# Designing a Minibinder Against a Heme-Binding Protein

A proline sits in a surface loop of the target, a heme-binding protein from a Deltaproteobacteria bacterium, with arginines nearby. Nothing here is measured: the structures and all changes in binding are a model's predictions.

Target sequence: MSSKSSATHVNPLGGTMQSQLSLGLEEAQRAIAAVFEQAAKDGRAVAVAVVDNHGELIACARMNGAHARVLRHAIRKAHTAAIMGRDTTQFKKDMEAAGRILDDYGDPTLTTLQGGLVVRVDKQIVGAIASGGSPRMRDVEMAKIGLDAMGL

Starting binder, 65 residues: DYDFEDLDLVAEVEDPKTGDKVRIYYNAKTGATLIMIFLKKEERAINIYISKDKNGKITIKRLNQ

Predicted complex (target, then binder):
């Protein structure tokens, strides 16, 4: 009887099962708290979303006074960053340099709105974060504050 | 309800005596302006939003609640 993790299991037909590092709830909670602290100092009501290494939502929150759409945008920005493996600012630049539009990707969940930041550990993508409700450059800075608070 | 996603940073200046910072954001689609004044000692910002309604009236609002 095996008590080993899936990473140590030997498949009798060959092959290596995979395991992947991902952000956890505690990282997401620290990030949200840090962004909300800065948003209060800015005099802004914002939203934050944190997604795992597959672009799936771990946690999100919206301050009272932030419009619901900015949370939707934060979720889409974080999701896009994780799925495309690059910050949404860079994704937009790469897409435009290739002469593409969003419809070419066939995925309505993608966005080119700035502020989706990939989170990496040892060059491995472990998730992403985004904030909404601040002006363009400030949304990026807010997401960075949340990323830094993760303590990675 | 303010659409900040199309506000681009067009100017930034810092007062070297206080460390206070002024940023000007502009929406090229609507002509709206957001001025953020970061007060370093007080660790907060003042937000001033300048826009033109559908009748051409200029409005100026402080957004800090």
């Amino acid at each position: 009887m095996s008590s080993k993790s899936s990473a140590t299991h030997v498949n009798p037909l060959g092959g290596t099962m995979q395991s992947q590092l991902s952000l956890g709830l505690e990282e997401a909670q620290r990030a949200i708290a840090a962004v909300f602290e800065q948003a209060a100092k800015d005099g802004r009501a914002v939203a934050v979303a944190v997604v795992d290494n597959h672009g799936e939502l771990i946690a999100c929150a919206r301050m009272n006074g932030a419009h619901a759409r900015v949370l939707r945008h934060a979720i889409r920005k974080a999701h896009t960053a994780a799925i495309m493996g690059r910050d949404t600012t860079q994704f937009k630049k790469d897409m435009e340099a290739a002469g593409r539009i969003l419809d070419d990707y066939g995925d309505p969940t993608l966005t080119t709105l700035q502020g989706g930041l990939v989170v990496r550990v040892d060059k491995q993508i472990v998730g992403a974060i985004a904030s909404g409700g601040s002006p363009r450059m400030r949304d990026v800075e807010m997401a960075k504050i949340g990323l830094d608070a993760m303590g990675l | 309800d303010y659409d900040f996603e199309d506000l681009d940073l067009v100017a930034e200046v810092e007062d070297p005596k206080t460390g206070d910072k002024v940023r000007i954001y502009y929406n090229a689609k609507t002509g709206a302006t957001l001025i953020m004044i970061f007060l370093k000692k007080e660790e907060r910002a003042i937000n001033i939003y300048i826009s033109k309604d559908k009748n051409g009236k200029i409005t100026i609002k402080r957004l800090n609640q």

Each candidate modifies the running best, initially the starting binder. Replaced residues belong to the binder and their contact partners to the target.

## Candidate 1

Q: Leucine goes in place of Asp6, isoleucine in place of Leu7 and serine in place of Ala45. Asp6 salt-bridges Arg136, Leu7 touches Pro135 and pairs backbones with Arg136, and Ala45 meets Lys41 and Asp42. Does predicted binding go down?

A: Yes, sharply. No reliable complex emerges, and the three effects cannot be separated.

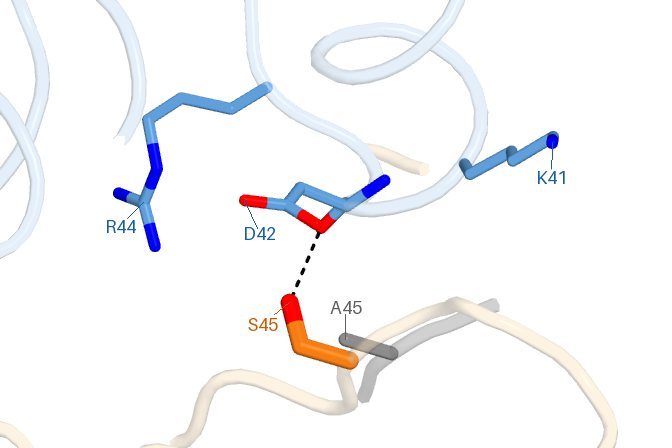
Serine in place of Ala45, near Lys41, Asp42 and target Arg44, with old side chains gray, new ones orange and target residues blue. The close-ups each come from a single predicted structure, whose polar contacts are dashed; a bond that most other predictions lack is treated as absent in the text.

## Candidate 2

Q: Does asparagine in place of Asp6, the loop residue salt-bridged to Arg136, tend to improve or spoil predicted binding?

A: It tends to improve it, and becomes the running best. The neutral amide makes no steady target contact, so the contacts do not explain the gain.

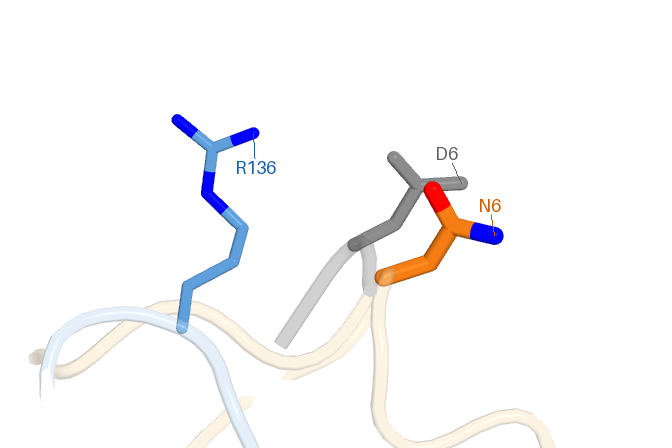
Asparagine in place of Asp6, near Arg136.

## Candidate 3

Q: Take tryptophan in place of Phe4, lysine in place of Glu12 and aspartate in place of Asn27. Only Phe4 steadily touches the target, at Arg44 and Gly133 through Pro135. Is predicted binding affected?

A: It seems so: binding weakens. Tryptophan keeps the loop contacts but loses target Arg44, which may contribute, though the charge changes could too.

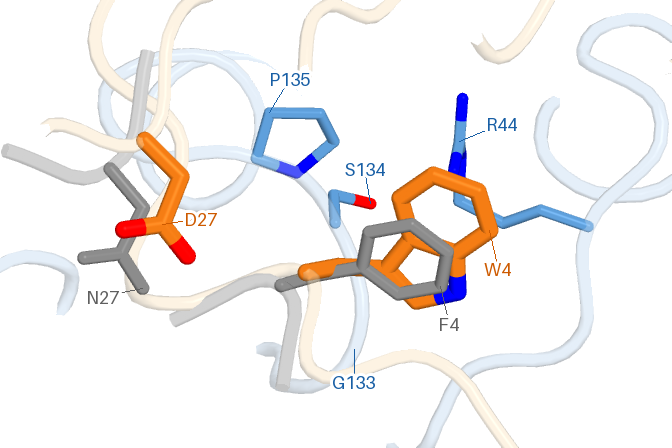
Tryptophan in place of Phe4 and aspartate in place of Asn27, with target Arg44 and Gly133 through Pro135.

## Candidate 4

Q: Glutamate goes in place of Asp1, and tyrosine in place of both Leu9 and Phe38. These contact His67 and Arg69, Met137, and Arg138, respectively. Is this an improvement or a liability?

A: Neither, by prediction, and the running best stands. Glu1 keeps the Arg69 salt bridge, Tyr9 still meets Met137, and Tyr38 only grazes Gln38 and Lys41. Preserving charge and bulk may be enough here.

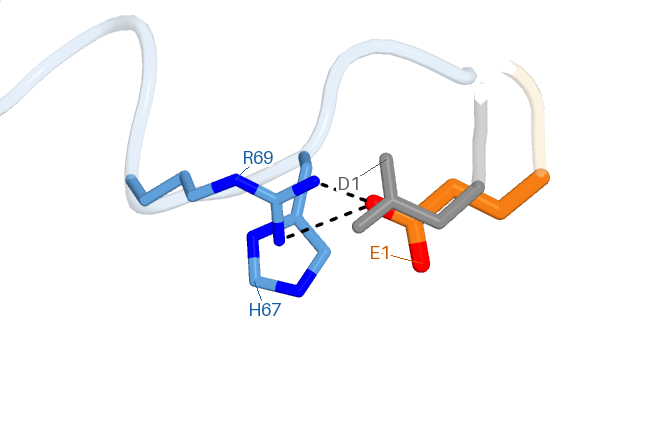
Glutamate in place of Asp1, near His67 and Arg69.

## Candidate 5

Q: Lysine goes in place of Glu5, glutamate in place of Leu7 and arginine in place of Leu9. Glu5 hydrogen-bonds to His73, Leu7 pairs with the Arg136 backbone, and Leu9 rests against Met137. Does predicted binding drop?

A: Yes, steeply, with no dependable placement. Reversing one charge and turning two greasy side chains into charged ones could each disturb this stretch.

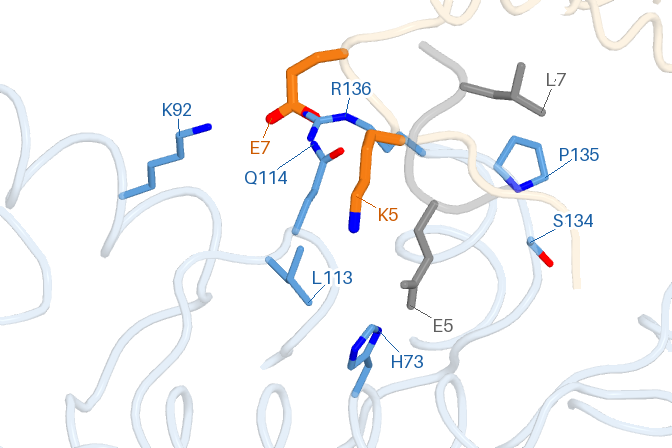
Lysine in place of Glu5 and glutamate in place of Leu7, near His73, Pro135 and Arg136.

## Candidate 6

Q: Consider phenylalanine in place of Leu7, which pairs backbones with Arg136, and lysine in place of both Glu12 and Glu14, which lack steady contacts. Does this improve or spoil predicted binding?

A: It improves it, and all three replacements join the running best. Phe7 keeps the backbone bond, binder Asp3 gains a salt bridge to Arg69, and binder Glu5 reaches Val70 and the Gly133 backbone. The loop may sit better, but no single replacement can take the credit.

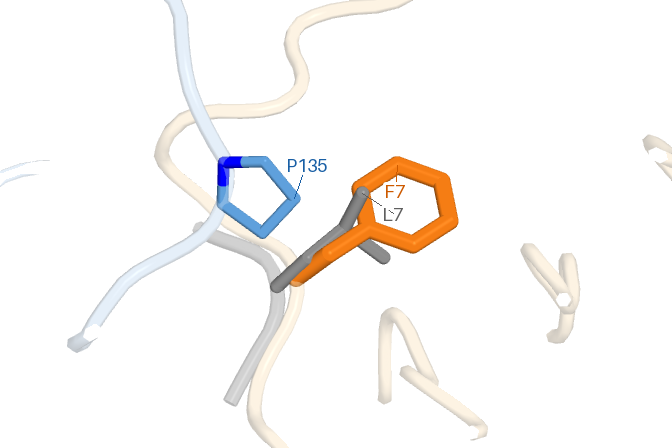
Phenylalanine in place of Leu7, near Pro135.

## Candidate 7

Q: Phe7 hydrogen-bonds to Arg136 through its backbone. Does isoleucine in place of Phe7 affect predicted binding?

A: It seems to: binding weakens greatly, leaving no trustworthy complex. Unlike leucine and phenylalanine, isoleucine branches right beside the backbone, which may hinder that pairing. Candidate 1 carries it too.

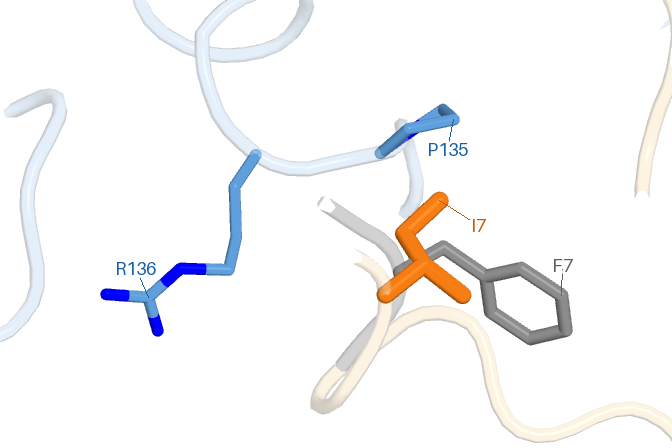
Isoleucine in place of Phe7, near Pro135 and Arg136.

## Candidate 8

Q: Tyr25, on the second strand, lies against Pro135. Does aspartate in place of Tyr25 improve binding, or is it a liability?

A: It is a large predicted liability, and the binder cannot be placed reliably. Aromatic rings pack well against proline, and losing this one may be costly with the present neighbors.

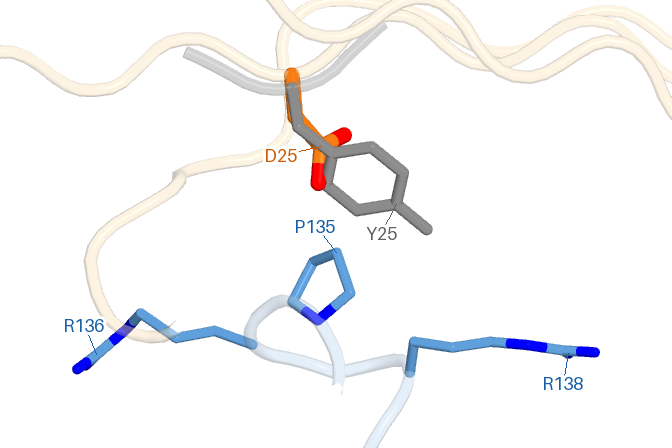
Aspartate in place of Tyr25, near Pro135, Arg136 and Arg138.

## Candidate 9

Q: Take tryptophan in place of Phe4, aspartate in place of Asn27 and glutamate in place of Lys40. Only Phe4 has steady partners, Pro135 and target Arg44. Does predicted binding go down?

A: No, it stays about level, and the running best is unchanged. Trp4 lies along Gly133 through Pro135. Binder Leu9 gains Met137 while binder Glu5 loses Val70 and Gly133, changes that may offset each other.

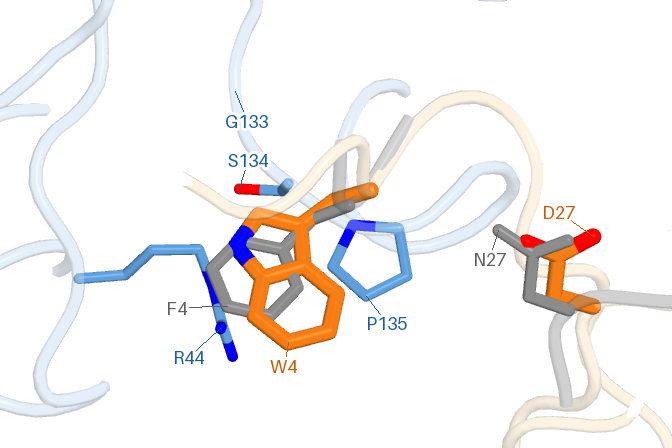
Tryptophan in place of Phe4 and aspartate in place of Asn27, with target Arg44 and Gly133 through Pro135.

## Candidate 10

Q: Threonine goes in place of Glu5, and tyrosine in place of both Met36 and Ala45. Glu5 hydrogen-bonds to His73 and Gly133, while the other two touch Asp42. Does this help or spoil predicted binding?

A: It spoils it badly, and no convincing complex forms. Threonine may be too short to reach His73, and the rings may crowd Asp42.

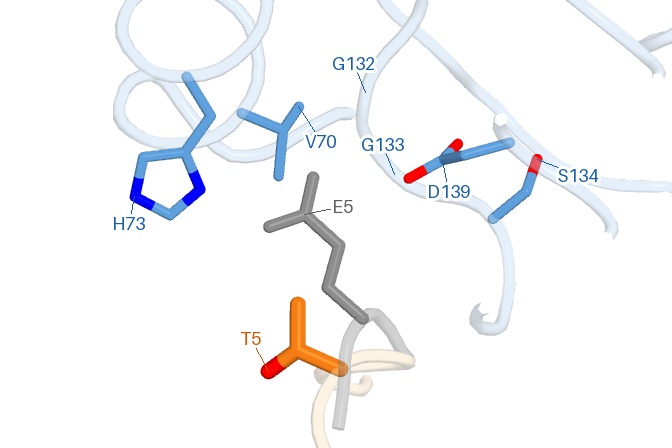
Threonine in place of Glu5, near Val70, His73 and Gly133.

## Candidate 11

Q: Try arginine in place of Glu5, alanine in place of Met36 and isoleucine in place of binder Arg44. Their partners include His73, Asp42 and Lys41, respectively. Is predicted binding affected?

A: Yes, it weakens greatly, with the binder's position uncertain. Arginine cannot accept a hydrogen bond as glutamate does, and alanine may leave a gap.

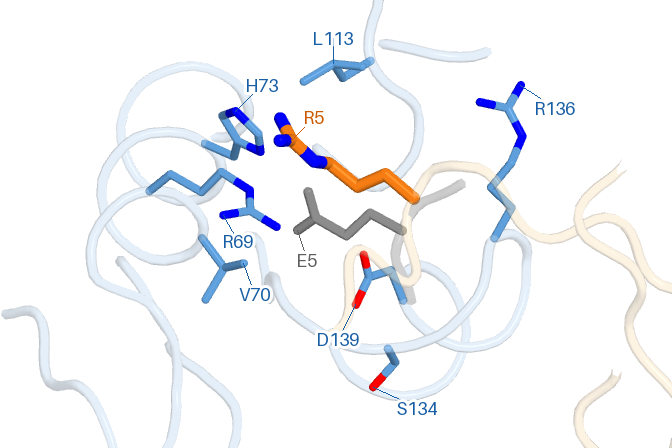
Arginine in place of Glu5, near Arg69, His73 and Asp139.

## Candidate 12

Q: Arginine goes in place of Glu5, leucine in place of Phe7 and phenylalanine in place of Leu34. Glu5 bonds to His73, Phe7 to Arg136, and Leu34 brushes Pro135 and target Arg44. Improvement or liability?

A: A severe predicted liability, without a credible arrangement. Leucine serves at position 7 in earlier designs, so suspicion falls more on the other two replacements.

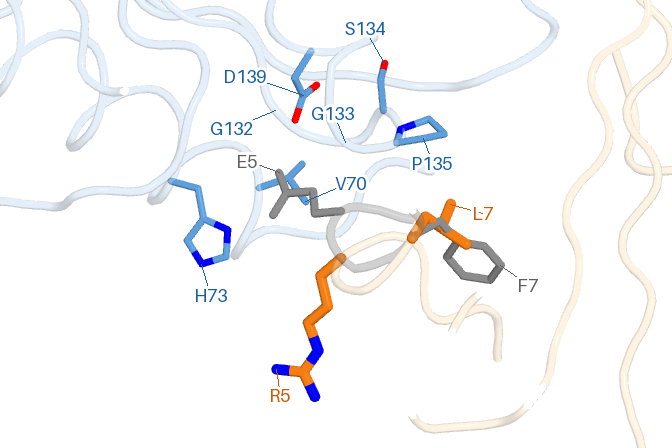
Arginine in place of Glu5 and leucine in place of Phe7, near His73 and Pro135.

## Candidate 13

Q: Take leucine in place of Phe4, glutamine in place of Met36 and aspartate in place of Glu43. Phe4 touches Pro135, Met36 touches Asp42, and Glu43 salt-bridges Lys41. Does predicted binding fall?

A: Yes, a long way, and the complex is unresolved. Lost ring surface, added polarity or a shorter reach toward Lys41 could be responsible.

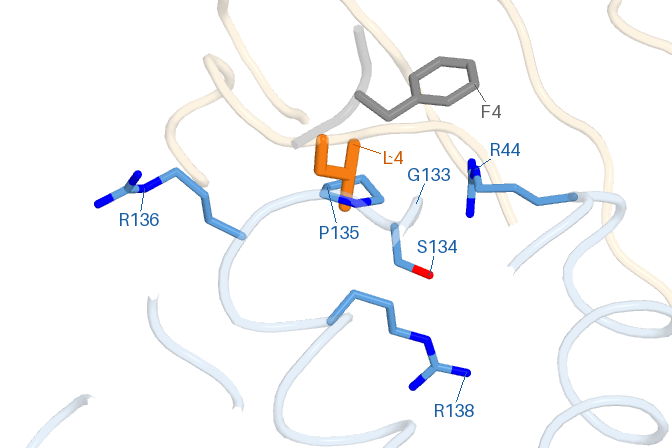
Leucine in place of Phe4, near target Arg44, Pro135 and Arg138.

## Candidate 14

Q: Leucine goes in place of Phe4, isoleucine in place of binder Arg44 and serine in place of Asn64. Their partners include Pro135, Lys41 and Gly43, respectively. Does predicted binding improve or suffer?

A: It suffers heavily, with no settled placement. Leu4 recurs from candidate 13 and Ile44 from candidate 11, so both are suspects.

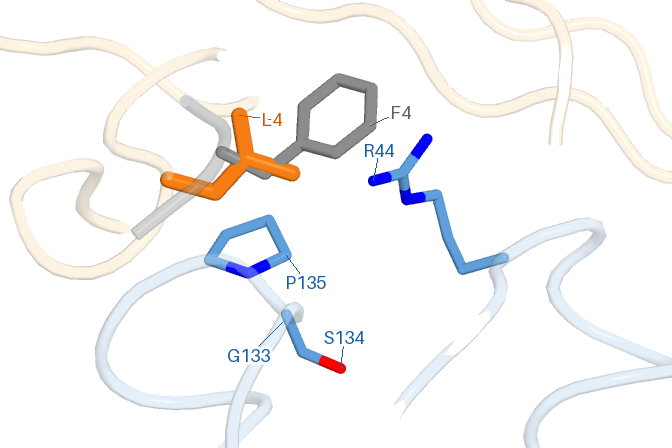
Leucine in place of Phe4, near target Arg44 and Gly133 through Pro135.

## Candidate 15

Q: Try threonine in place of Asp3, and tyrosine in place of both Phe4 and Asn6. Asp3 salt-bridges Arg69, Phe4 meets Pro135 and target Arg44, and Asn6 skims Arg136. Does predicted binding change?

A: Yes, it is far weaker, and no firm complex emerges. The loop loses an acid and gains bulk, either of which might unseat it.

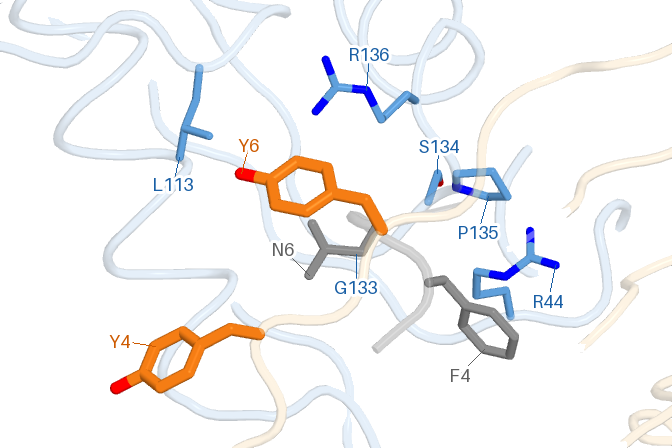
Tyrosine in place of both Phe4 and Asn6, near target Arg44, Pro135 and Arg136.

## Candidate 16

Q: Lysine goes in place of Glu5, glutamate in place of Tyr25 and asparagine in place of Ala45. Their partners include His73, Pro135 and Lys41, respectively. Is this a benefit or a liability?

A: A large predicted liability, with no dependable fit. Each position also changes in earlier poor candidates, so the cause is ambiguous.

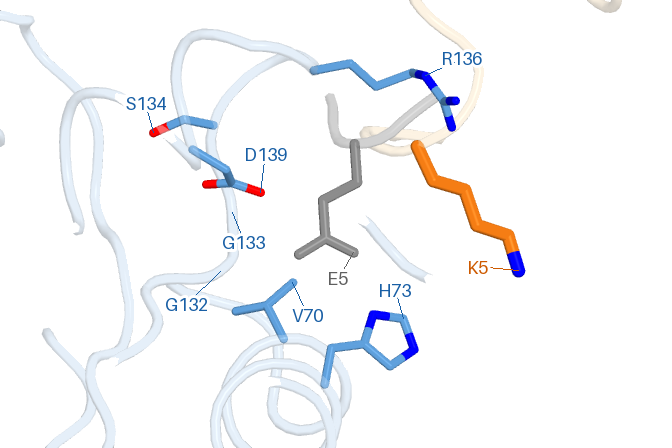
Lysine in place of Glu5, near Val70, His73 and Asp139.

## Candidate 17

Q: Take glutamine in place of Glu5, phenylalanine in place of Asn47 and tyrosine in place of Asn64. Glu5 bonds to His73, Asn47 bonds to Asp42 and target Arg44, and Asn64 touches Gly43. Does predicted binding decline?

A: Yes, drastically, and the placement is unreliable. Glutamine keeps the length but drops the charge, while phenylalanine cannot supply the hydrogen bonds of Asn47. Either might matter.

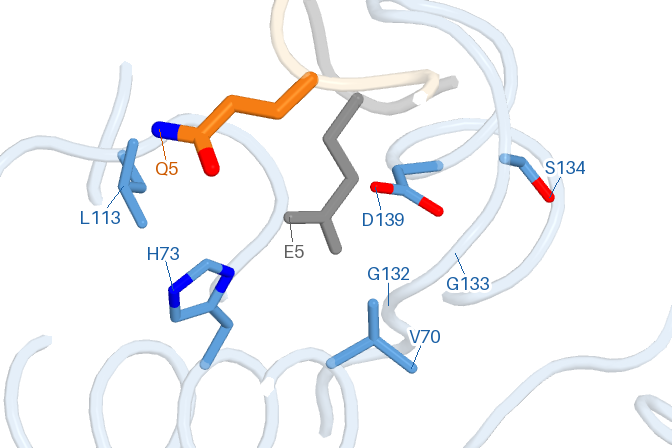
Glutamine in place of Glu5, near Val70, His73 and Gly133.

## Candidate 18

Q: Aspartate goes in place of both Arg23 and Tyr25, and lysine in place of binder Arg44. Arg23 salt-bridges Glu141 but sits near positive Arg138, Tyr25 meets Pro135, and binder Arg44 meets Lys41. Does this improve or spoil predicted binding?

A: It improves it, and becomes the running best. Asp25 touches Pro135, Lys44 grazes Lys41, and Asp23 lies near the like-charged Glu141, which now pairs with binder Lys12. Binder Phe7 and Leu9 gain Pro135 and Met137. Removing repulsion with Arg138 may help. Since Asp25 alone fares badly in candidate 8, its effect apparently depends on its companions.

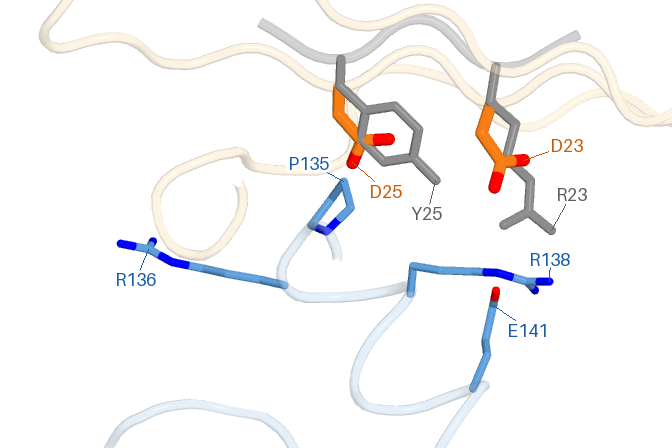
Aspartate in place of both Arg23 and Tyr25, near Pro135, Arg136, Arg138 and Glu141.

## What the target wants

Candidate 18 is the best overall, with a confidently modelled interface and far better predicted binding than the start. It carries Asn6, Phe7, Lys12, Lys14, Asp23, Asp25 and Lys44.

Final sequence: DYDFENFDLVAKVKDPKTGDKVDIDYNAKTGATLIMIFLKKEEKAINIYISKDKNGKITIKRLNQ

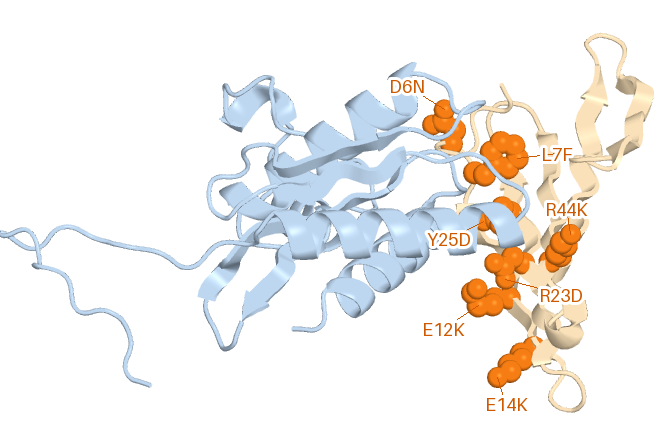
The final complex, with the target pale blue, the binder pale orange and side chains that differ from the start as orange spheres.

The predictions favor a binder loop that covers Pro135 and pairs backbones with Arg136. That means phenylalanine at position 4, with tryptophan sometimes tolerated, and phenylalanine or leucine at 7. Asparagine beats aspartate at 6. Acids at 1 and 3 face Arg69, Asp8 faces Arg136, and Glu5 bonds to His73. Every candidate replacing Glu5 fares far worse, though none replaces it alone.

On the strands, the favored design sets Leu9 against Met137, Lys12 by Glu141 and Glu43 by Lys41. Met36, a small Ala45 and a hydrogen-bonding Asn47 meet Asp42, although none is tested singly.

The clearest predicted changes to avoid are isoleucine at 7 and aspartate at 25 without its accompanying replacements.